# Nanobody design against a Rhodospirillales CBS domain protein

Target, a CBS domain protein from Rhodospirillales: MRVAEIMTRDVHFLSPDASVQQAARLMAELDVGALPVGEAADLRGILTDRDVLIRVVAQGRDPATTPVAAVMSSDVLTCTGEEPVEAVLLRMESRQVRRVPVLEEGRVVGMLGARAILAVAGKAAADDGGPGGRGPLR

Starting nanobody, numbered sequentially along the chain: EVQLVESGGGLVQAGGSLRLSCVASGILVKDHVMAWYRQPPGNERDWVATIGPRRSVYADSVKGRFTVSRDNAKNTLYLQMNSLEPEDTATYYCWDTDLGIWGQGTLVTVSS

Folding the sequences together gives this model.
Amino acid sequence: MRVAEIMTRDVHFLSPDASVQQAARLMAELDVGALPVGEAADLRGILTDRDVLIRVVAQGRDPATTPVAAVMSSDVLTCTGEEPVEAVLLRMESRQVRRVPVLEEGRVVGMLGARAILAVAGKAAADDGGPGGRGPLR
Amino acid sequence: EVQLVESGGGLVQAGGSLRLSCVASGILVKDHVMAWYRQPPGNERDWVATIGPRRSVYADSVKGRFTVSRDNAKNTLYLQMNSLEPEDTATYYCWDTDLGIWGQGTLVTVSS
Repeated sequence: MRVAEIMTRDVHFLSPDASVQQAARLMAELDVGALPVGEAADLRGILTDRDVLIRVVAQGRDPATTPVAAVMSSDVLTCTGEEPVEAVLLRMESRQVRRVPVLEEGRVVGMLGARAILAVAGKAAADDGGPGGRGPLR
Repeated sequence: EVQLVESGGGLVQAGGSLRLSCVASGILVKDHVMAWYRQPPGNERDWVATIGPRRSVYADSVKGRFTVSRDNAKNTLYLQMNSLEPEDTATYYCWDTDLGIWGQGTLVTVSS
């Protein structure tokens, strides 16, 4: 199974200038733990709910006045639509990330979540007698 | 400088076994997500297997026949290939998925 078969194609981006509070509200509205920062042709970073907890809340920073760019990760793990989903999951586990942007010719064309990969693997394992969900995936 | 050097390729009869090695320098294989790919003659490079920190995953065409492993003391990645078929004929490459670095490849020829 390839990434393009299970990726989310409707990708929502954060502006680097958006507040962390706006970012957290969008994460809640979309029910996602991570959002890419920038735009499809110019991926600038990624912000996660854990980044908000550790880099904003734990540091006593005001989410309403802290820009996303100040706390985002600029070293973003990405993948392509042609990659095997199982291989990408291993990279996500190694980097301890739950969502990765999917690139095609330098453009973000989707998002891949660890939960979606494991759901497909769990269905296949149930047919063979035993799913084994593992690791932090949120 | 990071280098990956494959070895262990050769000619083997269908039904036979072969073990490929990939010796790494400049990285620790235990710290990286490593993979095996293969390129059949005249074709594109195909994914074979990937080994992560806690488990390994395989292409459907090789499941049950191939096993990827590593020896951290020797800083070496292995591919054990059993029940070889003529369709397994390819140049096999070791790949560091974190750095995007390939080895030079080792040719495996499976004769019927």

All structures and binding changes here were predicted by computer, and none was measured.

## CDR2 and CDR3 along the target helix

The first candidate changed I to F at position 51 and R to N at position 54, both in CDR2. The pair seemed to hurt predicted binding, so the starting design remained the running best. I51 had only grazed the target's L90, and R54 its E93. The model could not place the variant reliably, and such faint contacts did not explain the loss.

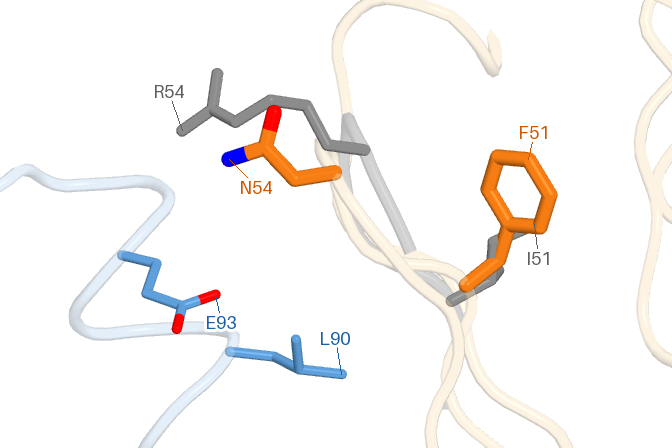
I to F at position 51 and R to N at position 54 near target L90 and E93, with old side chains gray, new ones orange and target residues blue. Only one of the repeated predictions is pictured each time, with dashes for its possible hydrogen bonds; some don't hold up in repeat predictions, and the text doesn't count them.

With R to H at position 55 in CDR2 and T to V at position 97 in CDR3, predicted affinity fell. R55 had rested against target L90 and formed a salt bridge with E93, while T97 had leaned on target R91. The new arrangement was uncertain. Histidine, shorter and mostly neutral, would probably replace that bridge poorly, though losing the threonine hydroxyl may also have mattered.

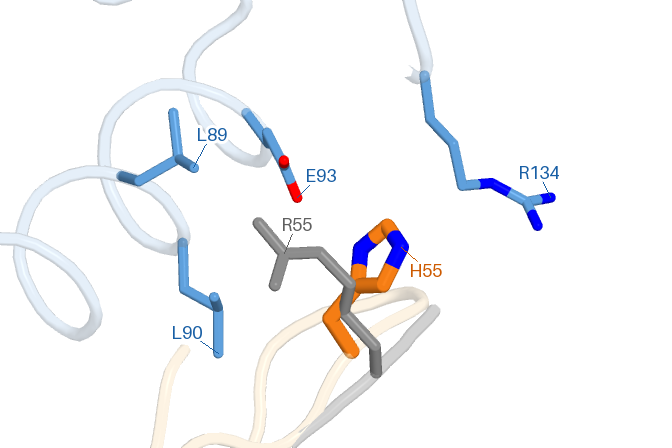
R to H at position 55, overlaid on the earlier pose, with target L89, L90 and E93.

After S to L at position 56 in CDR2, modelled binding moved downward. The serine had just brushed target L90, and the variant had no dependable placement. Leucine's bulk may have disturbed the loop, but the contacts gave no clear cause.

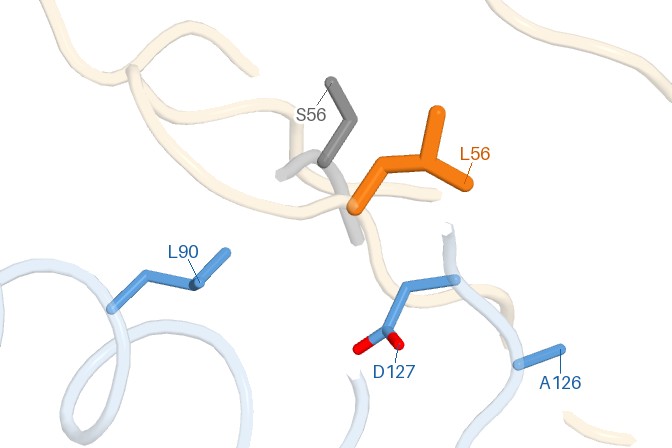
S to L at position 56, with target L90, A126 and D127.

Combining R to K at position 55 with G to N at position 100 in CDR3 gave about the same predicted affinity, and the running best was retained. Lysine kept the contact with target L90 but lost the salt bridge to E93, so a positive charge alone did not reproduce arginine's interactions. Position 100 had no lasting target contact before or after.

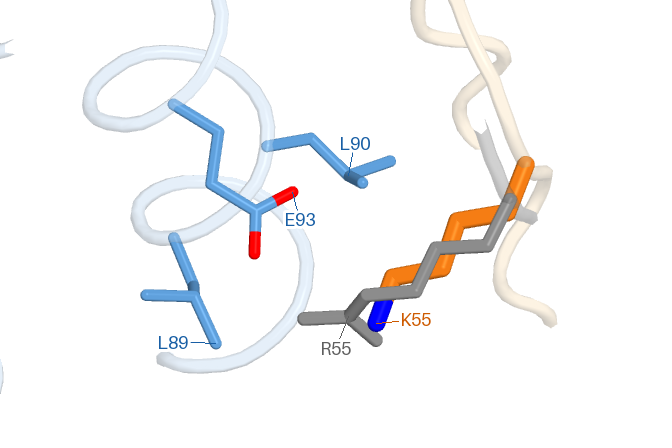
R to K at position 55, with target L89, L90 and E93.

Pairing R to K at position 55 with S to T at position 56 appeared to weaken predicted binding. It replaced the arginine that bridged to target E93 and added a methyl group to a residue on the fringe of target L90. With no trustworthy pose, the two effects could not be separated.

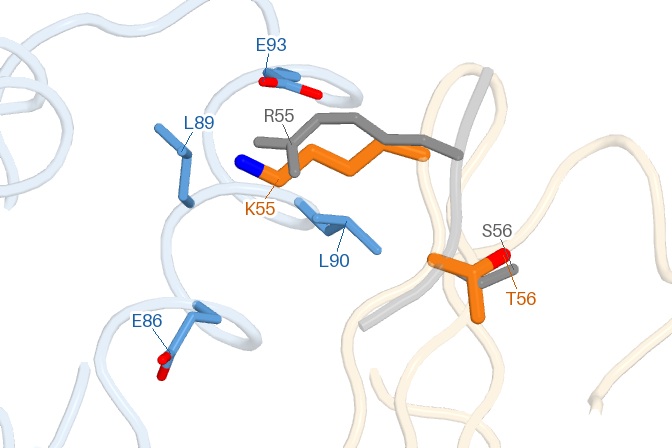
R to K at position 55 and S to T at position 56, overlaid on the earlier pose, with target E86, L90 and E93.

For the CDR2 variant with T to L at position 50 and G to M at position 52, computed affinity dropped. T50 had sat against target A87 and L90, with G52 just reaching L90. The variant's placement was unclear; either larger side chain could have crowded this close approach to the helix.

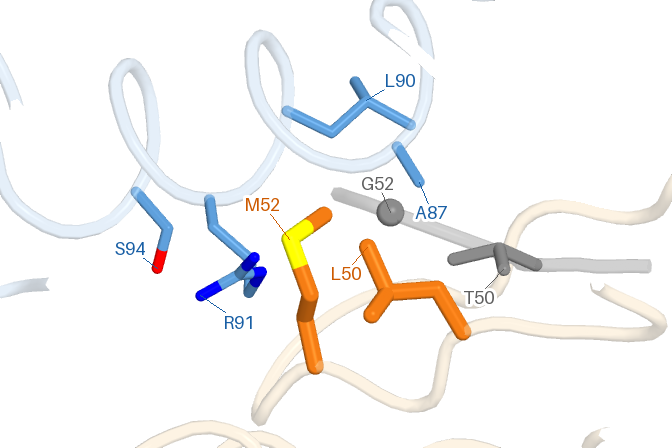
T to L at position 50 and G to M at position 52, with target A87, L90, R91 and S94.

Per the model, binding also declined after G to V at position 52 alone, and no convincing pose emerged. Both candidates that replaced this glycine had lost ground, suggesting that the loop needed its flexibility or its small size beside target L90.

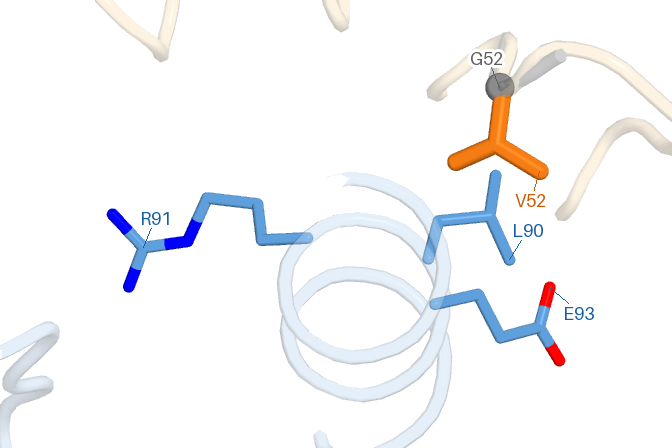
G to V at position 52, overlaid on the earlier pose, with target L90, R91 and E93.

On its own, G to N at position 100 brought a predicted affinity gain and became the running best. The contacts did not explain why: neither residue engaged the target consistently, and the binder's T50 lost its contact with target A87. Since the same mutation had only broken even alongside K55, that lysine had probably carried a cost.

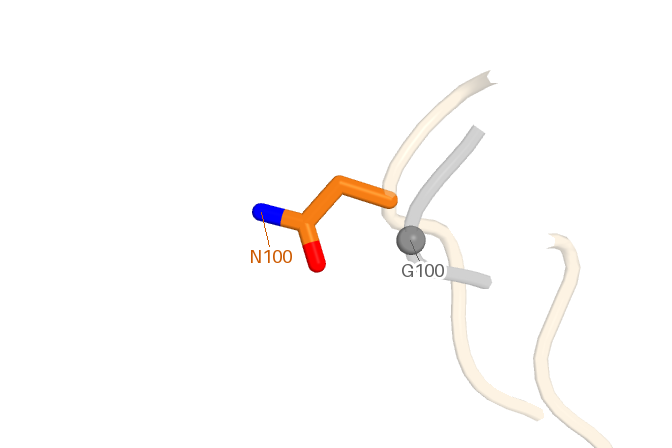
G to N at position 100, with no target residue near enough to draw.

## CDR1 and CDR2 around target L90

The next candidate added P to L at position 53 and S to V at position 56. These seemed to help predicted binding, and both were carried forward with N100. L53 lay against target S94 as proline had, and V56 still only skimmed L90. Elsewhere, the binder's framework residue W47 gained a contact with target E86, and T50 regained target A87. Removing proline's backbone constraint or adding a strand-favoring valine may have resettled the loop, but neither was tested alone.

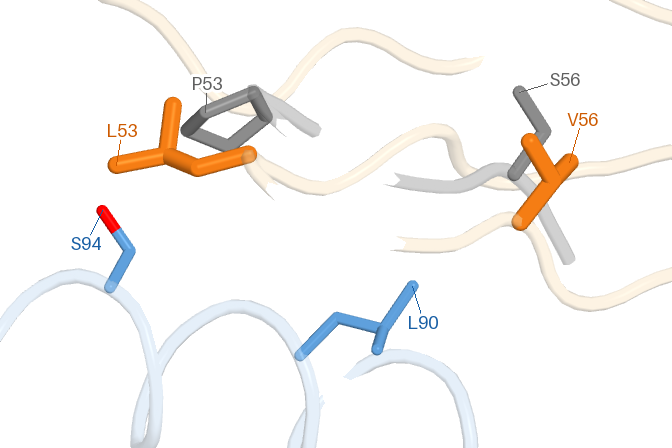
P to L at position 53 and S to V at position 56, with target L90 and S94.

With T to Y at position 50, predicted affinity fell sharply relative to the new running best. Threonine had fitted against target A87 and L90, whereas the tyrosine variant could not be placed with confidence. As with the earlier leucine, the side chain was plausibly too large for the space.

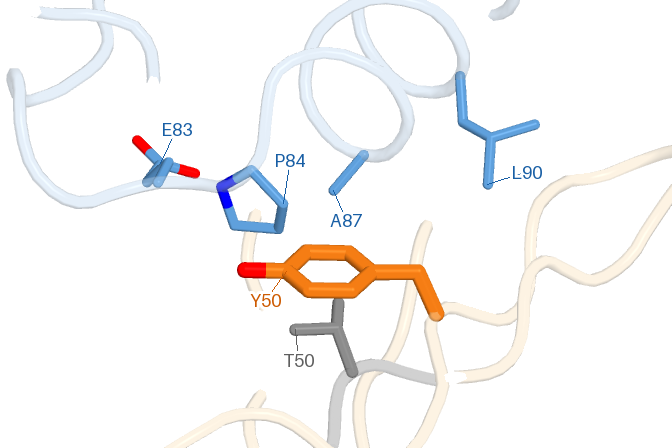
T to Y at position 50, with target E83, P84, A87 and L90.

Modelled binding moved far downward after V to M at position 57 in CDR2. Valine had nestled against target E86 and L90, and the variant's pose was unresolved. Both residues are hydrophobic, so valine's compact, branched shape was probably what counted.

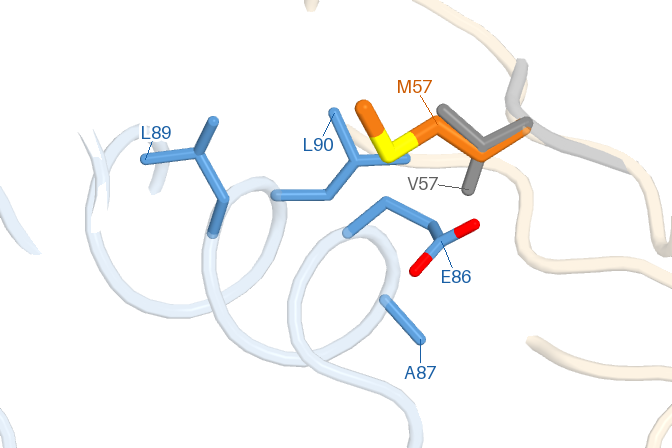
V to M at position 57, overlaid on the earlier pose, with target E86, A87 and L90.

Together, V to T at position 33 in CDR1 and R to M at position 55 produced a large predicted affinity loss. In the running best, V33 touched target R91, and R55 met target L90 and E93. No reliable pose remained. Threonine put a hydroxyl into a nonpolar contact and methionine removed the charge needed for the salt bridge, so either could have been responsible.

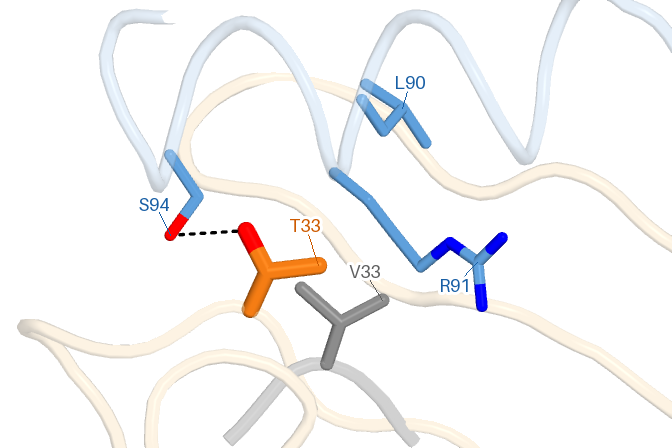
V to T at position 33, with target L90, R91 and S94.

## The charged residues flanking target L90

Changing T to W at position 97 seemed to hurt predicted binding badly. The small threonine had lain against target R91, and the model found no firm placement for the variant. Tryptophan can stack on arginine, but here its ring may have lacked room.

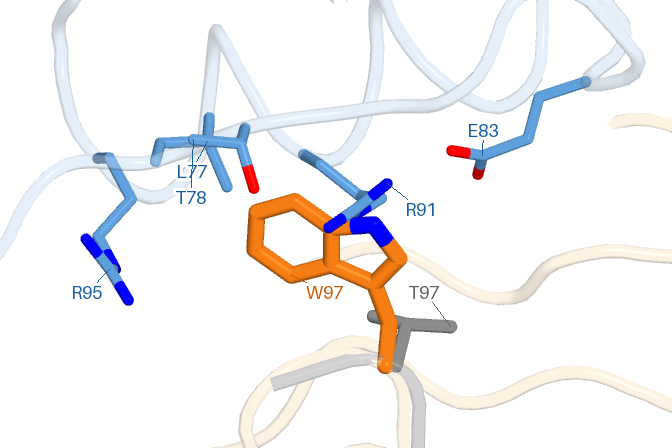
T to W at position 97, overlaid on the earlier pose, with target E83, R91 and R95.

For R to F at position 55, computed affinity dropped steeply, and the binding geometry became uncertain. Arginine had offered both a hydrocarbon stem for target L90 and a charged tip for E93. A rigid, neutral ring could not form that salt bridge, which likely contributed to the loss.

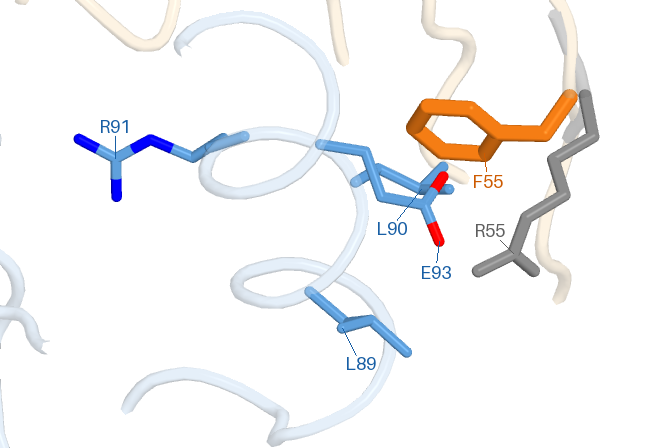
R to F at position 55, overlaid on the earlier pose, with target L89, L90, R91 and E93.

According to the model, binding weakened greatly after W to H at position 95 in the binder's CDR3. Tryptophan had made only glancing contact with target E83. Histidine made no consistent contact, and the binder's W47 lost target E86. The large ring may have supported the binding face from within the nanobody, since its direct contact seemed too slight to explain the drop.

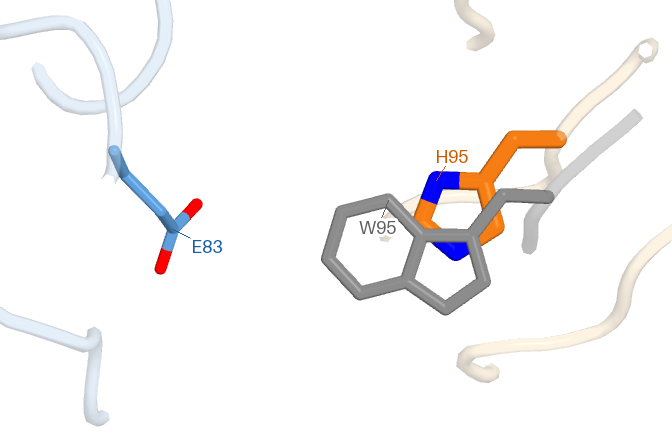
W to H at binder position 95, with target E83.

A CDR3 candidate with D to E at position 98 and L to K at position 99 gave a predicted affinity gain and became the running best. D98 had had no stable target partner, but E98 formed a salt bridge with target R95, plausibly because glutamate reaches one carbon farther. Position 99 held no regular target contact in either form. The bridge was the likelier explanation, although the mutations were not tried separately.

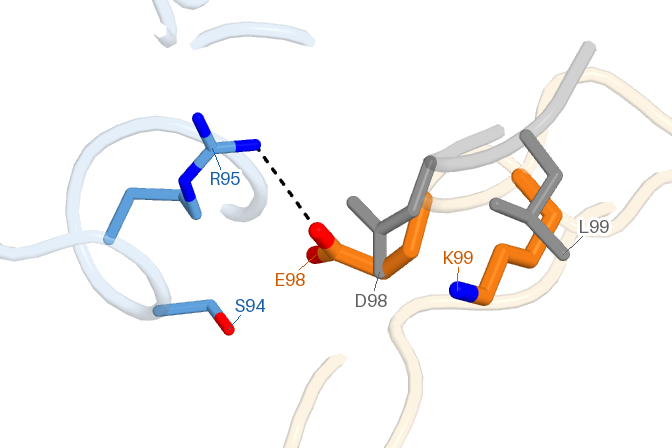
D to E at position 98 and L to K at position 99, with target S94 and R95.

Introducing V to S at position 33 and V to K at position 57 appeared to damage predicted binding severely. V33 had pressed against target L90 and R91, and V57 against target E86 and L90. The variant had no credible pose, so nothing showed that lysine could pair with E86. Making both positions polar probably removed hydrophobic cover from L90, though the share of each was unknown.

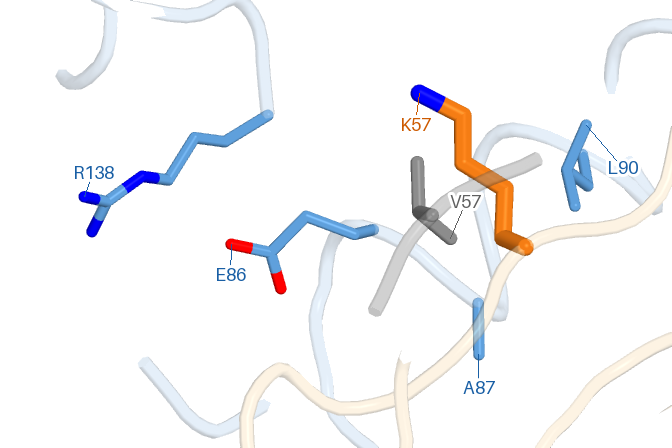
V to K at position 57, with target E86, A87 and L90.

## The whole interface

The overall best design carried L53, V56, E98, K99 and N100. Its predicted binding was far better than that of the start, and its interface was modelled with moderate confidence.

Final nanobody: EVQLVESGGGLVQAGGSLRLSCVASGILVKDHVMAWYRQPPGNERDWVATIGLRRVVYADSVKGRFTVSRDNAKNTLYLQMNSLEPEDTATYYCWDTEKNIWGQGTLVTVSS

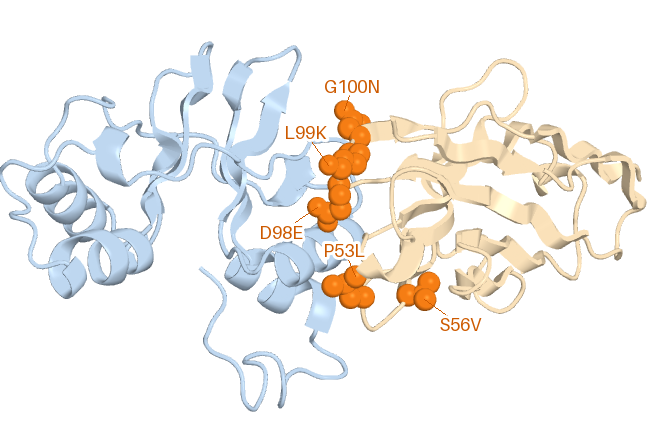
The final complex, with the target pale blue, the binder pale orange and side chains that differ from the start as orange spheres.

The predictions favored compact side chains around the target's helical L90: valine at binder positions 33 and 57 and threonine at 50, with glycine kept at 52 and a small threonine at 97 against target R91. The binder's W47, never varied, covered target P84, E86 and A87, and its W95 was worth keeping despite little direct contact.

Beside that patch, they favored long, complementary charged residues, with arginine at 55 for target E93 and glutamate at 98, introduced with K99, for target R95. L53, against target S94, was favored together with V56, and N100 helped without a lasting contact. The changes to avoid were added bulk at 50, 52, 57 or 97, leucine at 56, histidine at 95, polar replacements for both V33 and V57, and loss of the arginine at 55.